Side-chain recognition between a minibinder and a bacterial epimerase/dehydratase

The target was a bacterial protein containing an NAD-dependent epimerase/dehydratase domain.

Target sequence: MHLTIVGCGFVGLALARQLQAERSQLTLTLTTTREERYAELQPLADQVKICDAADPISLKQALSDAEIAVFCLGPKGDRQVDEDGYRNTFIDSFQCLTSLLPQLPQLRQIIYTSSCSVYGDAQGEWVSESTPTNPGNGHGAVLVDSESLLQAIHQPSRLVCILRLGALHGPGREFKDRFQNLAGQTRPGRGQQFTNWVHVDDVAGAIKAAMTEMWSGVINVVNDQPIRIADLIDRTLSSEGLEPIRWGDDPKTASSGRRVRNTRLHALGYVLKHPKATF

Its site comprised a short helix carrying Thr263, Arg264, His266, Ala267 and Leu268, the preceding loop residues Arg261 and Asn262, and a neighboring stretch from Glu213 to Gly217. The binder, a 92-residue miniprotein, met this surface with its strands and loops.

Starting binder sequence: MKYSFFEVELSKNIAIFFNFRKKVIRILFIDPQREVVSIPYSDIDELIEALKEAIKELKKEIKNSSDSDFGYLKELEIDIEKIKKALLKFLE

All structures and changes in binding described here were computed, not measured. Each mutant was made from, and compared with, the best design up to that point, called the parent sequence. Residues numbered below 100 in this account belong to the binder, and those above 100 to the target.

(1) Changing glutamate 7 to aspartate and glutamine 33 to asparagine raised the predicted affinity. Each substitution shortened a side chain while preserving its functional group. On the first strand, Asp7 kept the salt bridge to the target's Arg264. In a loop, Asn33 retained hydrogen bonds to Asn262 and Thr263 and still lay against His266, though it no longer hydrogen-bonded to that histidine. The binder's Leu28 also came to rest on His266. Shorter side chains may have held the key polar contacts at less cost in flexibility, but neither substitution was tested alone. This mutant became the parent sequence.

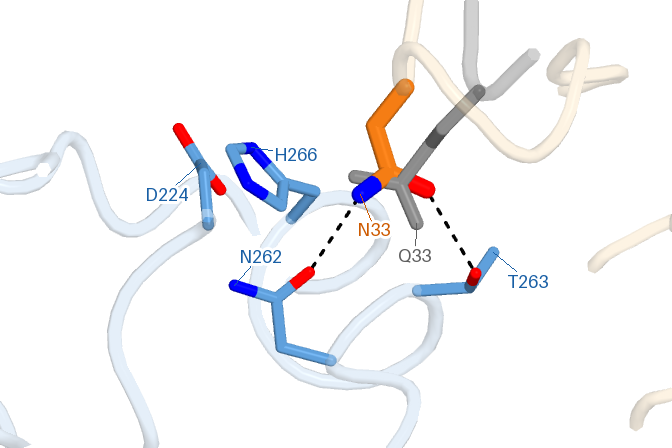
Glutamine 33 to asparagine, with the old side chain in gray, the new one in orange, and the target's Asp224, Asn262, Thr263 and His266 in blue. In every panel, a dashed line is a polar contact in that particular model; some don't hold up in repeat predictions, and the text doesn't count them.

(2) With serine 4 changed to asparagine and alanine 15 to phenylalanine, the binder was predicted to bind much more tightly. Ser4, in a loop, had hydrogen-bonded to the target's Ser216 through its backbone. Asn4 kept that bond and added side-chain bonds to Ser216 and the backbone of Met214. On the second strand, Ala15 had only grazed Thr263, whereas the phenylalanine ring covered Thr263, Arg264 and Ala267. Nearby rings adjusted: Phe5 exchanged Ile219 and Leu268 for Gly217, and Phe17 left Arg264. Both the added hydrogen bonding and the larger buried surface plausibly contributed, and both substitutions were carried forward.

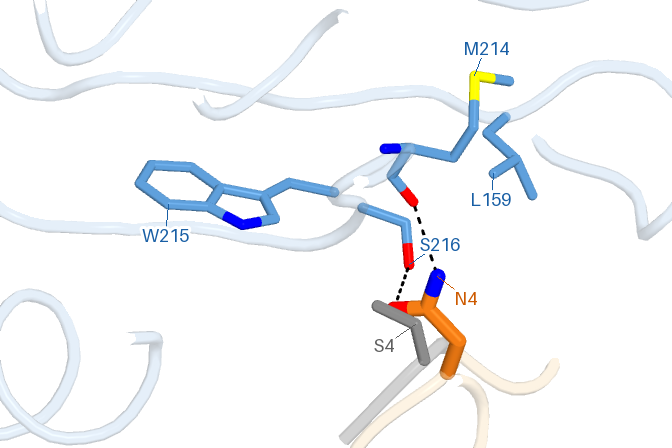
Serine 4 to asparagine, with the target's Leu159, Met214, Trp215 and Ser216.

(3) The mutant with isoleucine 30 changed to methionine and glutamate 49 to aspartate was predicted to be a better binder than the parent sequence. Ile30, in a loop, had rested against the target's Arg261, and the longer, unbranched methionine reached Thr263 as well. Position 49, in the first helix, had no persistent contact with the target in either form. The extra packing was the more evident explanation, although the substitutions were not separated. This mutant became the new parent sequence.

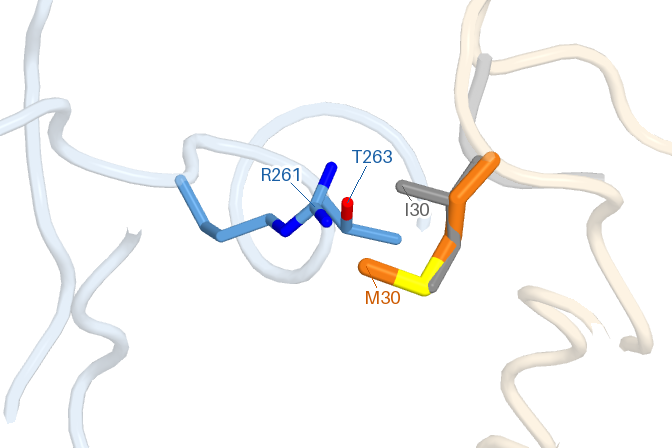
Isoleucine 30 to methionine, with the target's Arg261 and Thr263.

(4) The next substitutions were phenylalanine 5 to asparagine and arginine 34 to lysine, and the predicted hold on the target was much looser. Phe5, on the first strand, had lain against the target's Gly217 and Arg264. Asn5 instead hydrogen-bonded to the backbone of Ser216. Phe15 shifted from Arg264 and Ala267 toward Arg261, Asp31 lost its salt bridge to Arg261, and Asp7 came near the like-charged Glu129. Position 34 made no lasting contact before or after. A small amide apparently could not replace the ring's broad surface, and the parent sequence was kept.

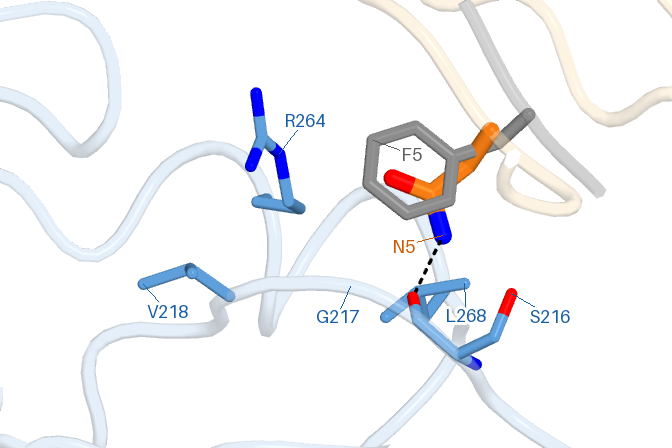
Phenylalanine 5 to asparagine, with the target's Ser216, Gly217, Val218, Arg264 and Leu268.

(5) When glutamate 9 was changed to glutamine and isoleucine 27 to valine, predicted binding worsened greatly. Neither strand position had been in stable contact with the target, and Gln9 merely brushed Arg261. Yet the salt bridge from Asp31 to Arg261 disappeared, as did the hydrogen bonds from Asn33 to Asn262 and Thr263. Removing a negative charge near the target's arginine, or trimming a side chain that supported the sheet, might have disturbed that loop, but the contacts did not establish the cause.

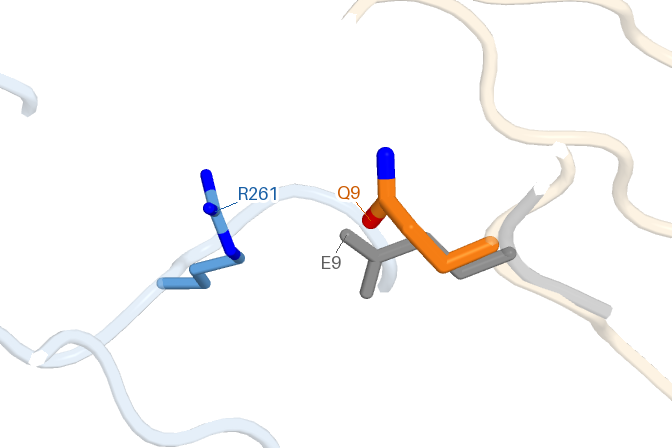
Glutamate 9 to glutamine, with the target's Arg261.

(6) Predicted binding by the mutant with phenylalanine 5 changed to asparagine and alanine 86 to lysine trailed far behind that of the parent sequence. Asn5 again traded packing on the target's Gly217 and Arg264 for a hydrogen bond to the Ser216 backbone. Phe15 again left Arg264 and Ala267, and Met30 lost Arg261. New hydrogen bonds from Asn13 to Arg261 and from Asn33 to His266 did not compensate. Position 86, in the third helix, made no sustained contact. The recurring pattern suggested that Phe5 helped to seat the neighboring ring.

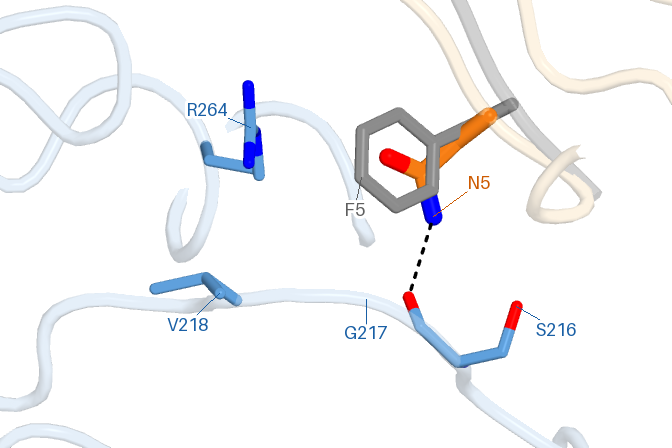
Phenylalanine 5 to asparagine, with the target's Ser216, Gly217, Val218 and Arg264.

(7) Changing proline 32 to glycine and glutamate 35 to lysine sharply lowered the predicted affinity. Neither position engaged the target consistently, before or after. Nevertheless, Phe15 moved from the target's Arg264 and Ala267 to Arg261, which Met30 no longer touched. Proline restricts a backbone and glycine frees it, so the loop bearing Met30, Asp31 and Asn33 may have lost its shape. The charge reversal on the fourth strand could also have been unfavorable near a site bearing arginines.

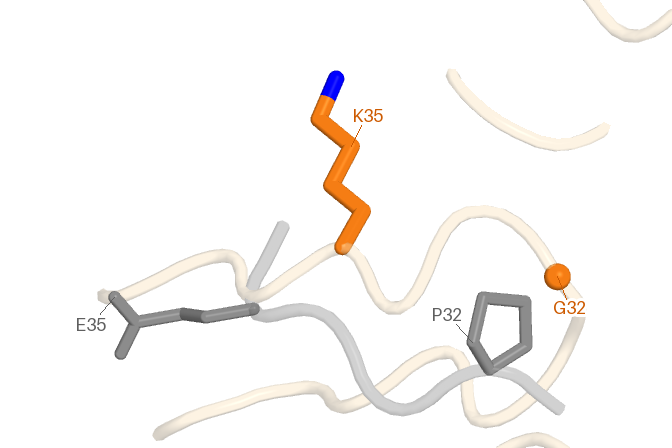
Proline 32 to glycine and glutamate 35 to lysine, with no target residue close enough to be drawn.

(8) With asparagine 13 changed to glutamate and phenylalanine 70 to isoleucine, the binder appeared in the prediction to bind about as tightly as before. Asn13, on the second strand, had made only glancing contact with the target's Arg261, and Glu13 formed no lasting salt bridge with it. Position 70, in the second helix, had no regular contact in either form. An opposite charge in the vicinity was evidently not enough to make an ion pair, and the parent sequence was retained.

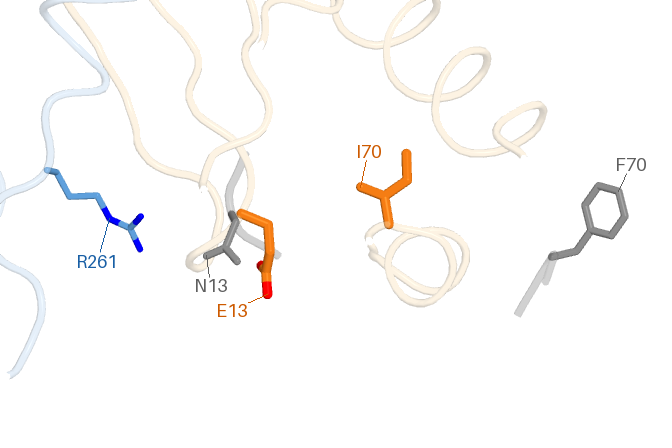
Asparagine 13 to glutamate and phenylalanine 70 to isoleucine, with the target's Arg261.

(9) The mutant with phenylalanine 5 changed to asparagine and glutamate 35 to lysine was predicted to be a far worse binder than the parent sequence. It could not be placed reliably on the target, so its contacts could not be read. It lacked the ring that had covered the target's Gly217 and Arg264, and each substitution had already appeared in a mutant with much weaker predicted binding. Their separate shares remained unknown.

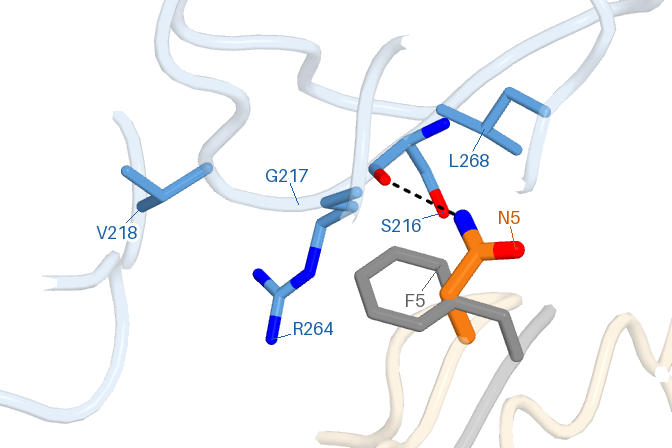
Phenylalanine 5 to asparagine, with the target's Ser216, Gly217, Val218, Arg264 and Leu268.

(10) Phenylalanine 17 was changed to tyrosine and asparagine 33 to threonine, and the modelled hold on the target became much looser. No dependable arrangement of the complex emerged. In the parent sequence, Phe17 on the second strand had rested on the target's Ala267 and Leu268, a nonpolar patch where a hydroxyl might have found no partner. The short, branched threonine might also have been unable to reproduce the hydrogen bonds of Asn33 to Asn262 and Thr263.

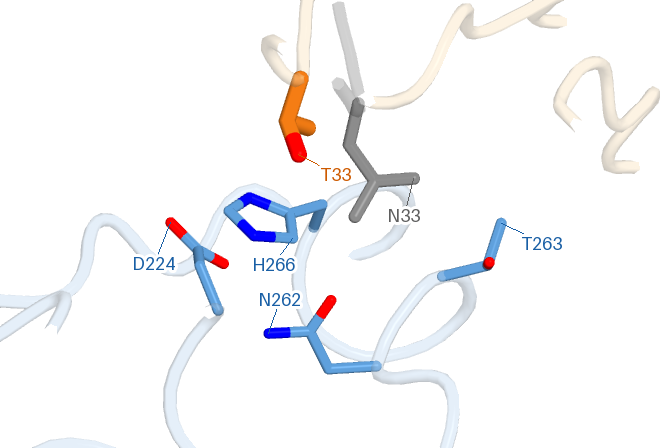
Asparagine 33 to threonine, with the target's Asp224, Asn262, Thr263 and His266.

(11) When lysine 22 was changed to arginine and methionine 30 to tyrosine, computed binding worsened markedly. Arg22, in a loop, kept the salt bridge to the target's Glu213 but lost the lysine's close packing against it. Tyr30 still touched Arg261 but lay against Trp126 instead of Thr263. The salt bridge from Asp31 to Arg261 and the packing of Asn33 on Thr263 were lost too. A rigid ring may have fitted this corner less well than flexible methionine, although the arginine could have shared responsibility.

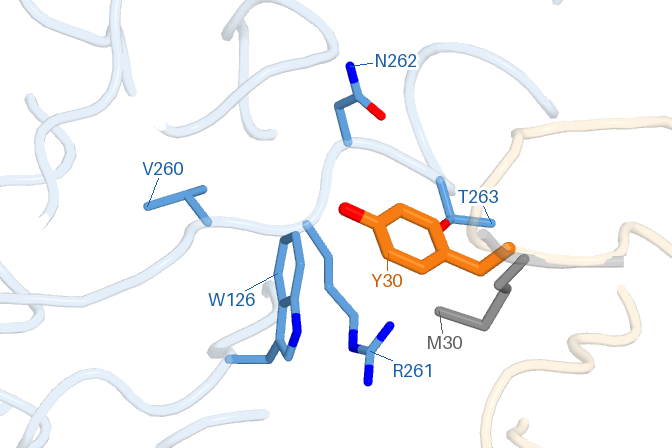
Methionine 30 to tyrosine, with the target's Trp126, Val260, Arg261, Asn262 and Thr263.

(12) Predicted binding by the mutant with aspartate 7 changed to asparagine and arginine 26 to lysine fell far short of that of the parent sequence. Its position on the target was uncertain. Asp7, like glutamate before it, had formed a salt bridge with the target's Arg264, which a neutral amide cannot do. Arg26, on the third strand, had hydrogen-bonded to the backbone of Ala267, and lysine offers less reach and fewer donors. These seemingly conservative substitutions may thus each have removed a specific interaction.

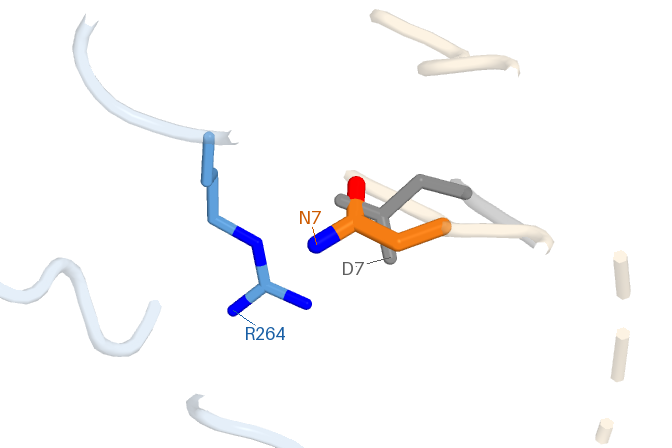
Aspartate 7 to asparagine, with the mutant laid onto the parent sequence's pose beside the target's Arg264.

(13) Changing phenylalanine 5 to tyrosine and leucine 28 to asparagine greatly lowered the predicted affinity. Tyr5 stayed on the target's Arg264 but moved from Gly217 to Ser216, hydrogen-bonding to its backbone. Asn4 lost its own bonds to Ser216, and Asp31 its salt bridge. On the third strand, Leu28 had packed against His266 and Ala267, which Asn28 only skimmed. The hydroxyl seemed to displace existing hydrogen bonds while the amide gave up nonpolar contact, and either could have been costly.

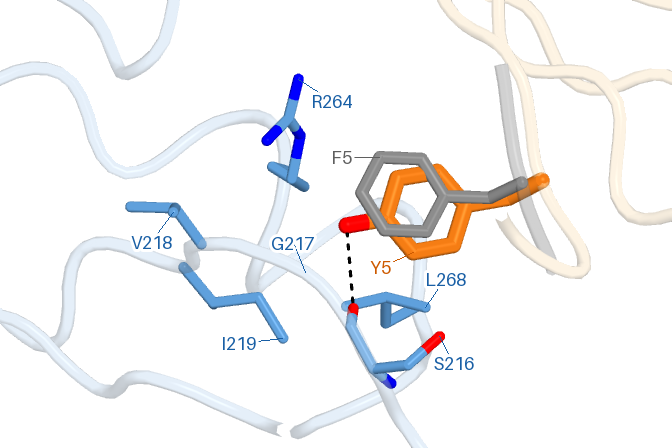
Phenylalanine 5 to tyrosine, with the target's Ser216, Gly217, Val218, Ile219, Arg264 and Leu268.

(14) With asparagine 4 returned to serine and asparagine 33 changed to aspartate, the binder was expected to bind much less tightly. Ser4 scarcely reached the target's Met214 and Ser216, where asparagine had made hydrogen bonds. Asp33 bonded to His266 instead of Asn262 and Thr263, and brought a negative charge close to the target's Asp224. Phe5 also left Gly217, and Phe15 left Arg264 and Ala267. Lost hydrogen bonds and charge repulsion probably unsettled the packing between these two positions.

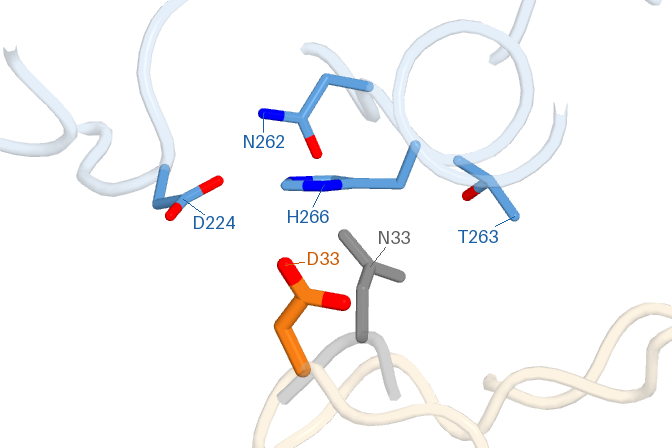
Asparagine 33 to aspartate, with the target's Asp224, Asn262, Thr263 and His266.

(15) The mutant with asparagine 4 changed to aspartate and leucine 28 to asparagine was predicted to bind far worse than the parent sequence. The modelled complex was too uncertain to yield contacts. Aspartate has the shape of asparagine, but its charged side chain cannot donate a hydrogen bond to the backbone of the target's Met214. The substitution at position 28 again removed the leucine that had covered His266 and Ala267. Either loss could have accounted for the result.

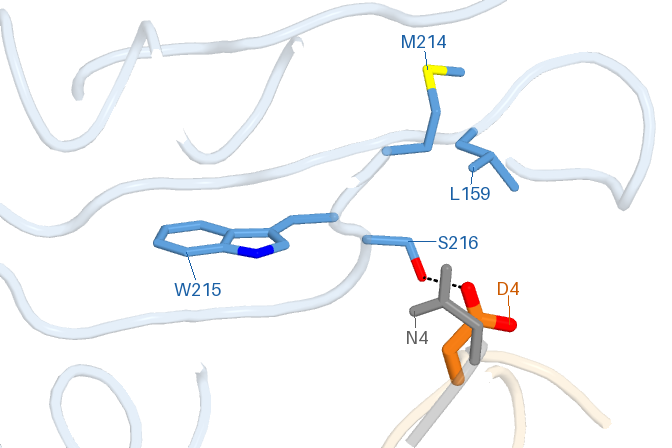
Asparagine 4 to aspartate, with the target's Leu159, Met214, Trp215 and Ser216.

The best design overall was mutant 3, which carried Asn4, Asp7, Phe15, Met30, Asn33 and Asp49. It was predicted to bind far better than the starting design, with a confidently modelled interface.

Final binder sequence: MKYNFFDVELSKNIFIFFNFRKKVIRILFMDPNREVVSIPYSDIDELIDALKEAIKELKKEIKNSSDSDFGYLKELEIDIEKIKKALLKFLE

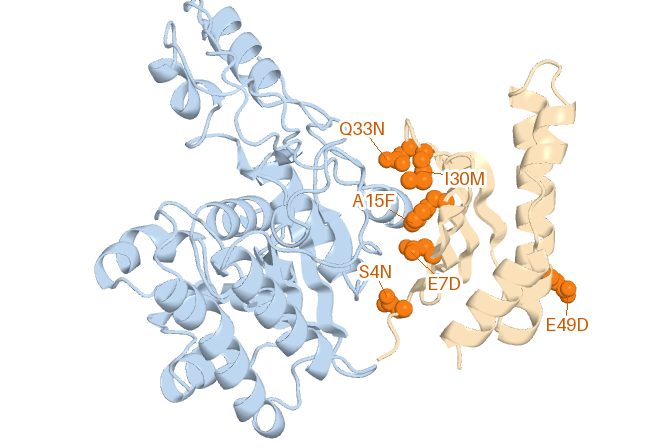
The whole final complex, with the target in pale blue, the binder in pale orange, and the side chains that differ from the start as orange spheres.

Because substitutions came in pairs, preferences at single positions remained inferences. The predictions favored a nonpolar binder face over the target's Gly217 and the helix from Thr263 to Leu268, with phenylalanine at positions 5, 15 and 17, leucine at 28 and flexible methionine at 30. Around it they favored neutral amides at position 4, for Met214 and Ser216, and at 33, for Asn262 and Thr263. Acidic residues at 7 and 31 paired with the target's Arg264 and Arg261, Lys22 paired with Glu213, and Arg26 bonded to the backbone of Ala267.

The predictions disfavored mutants that put amides or hydroxyls into the nonpolar face, a ring at position 30, or a negative charge at 4 or 33, or that removed the charge at 7. They also argued for preserving Glu9, Ile27, Pro32 and Glu35, since changes at positions without lasting target contacts could still accompany large losses in computed binding.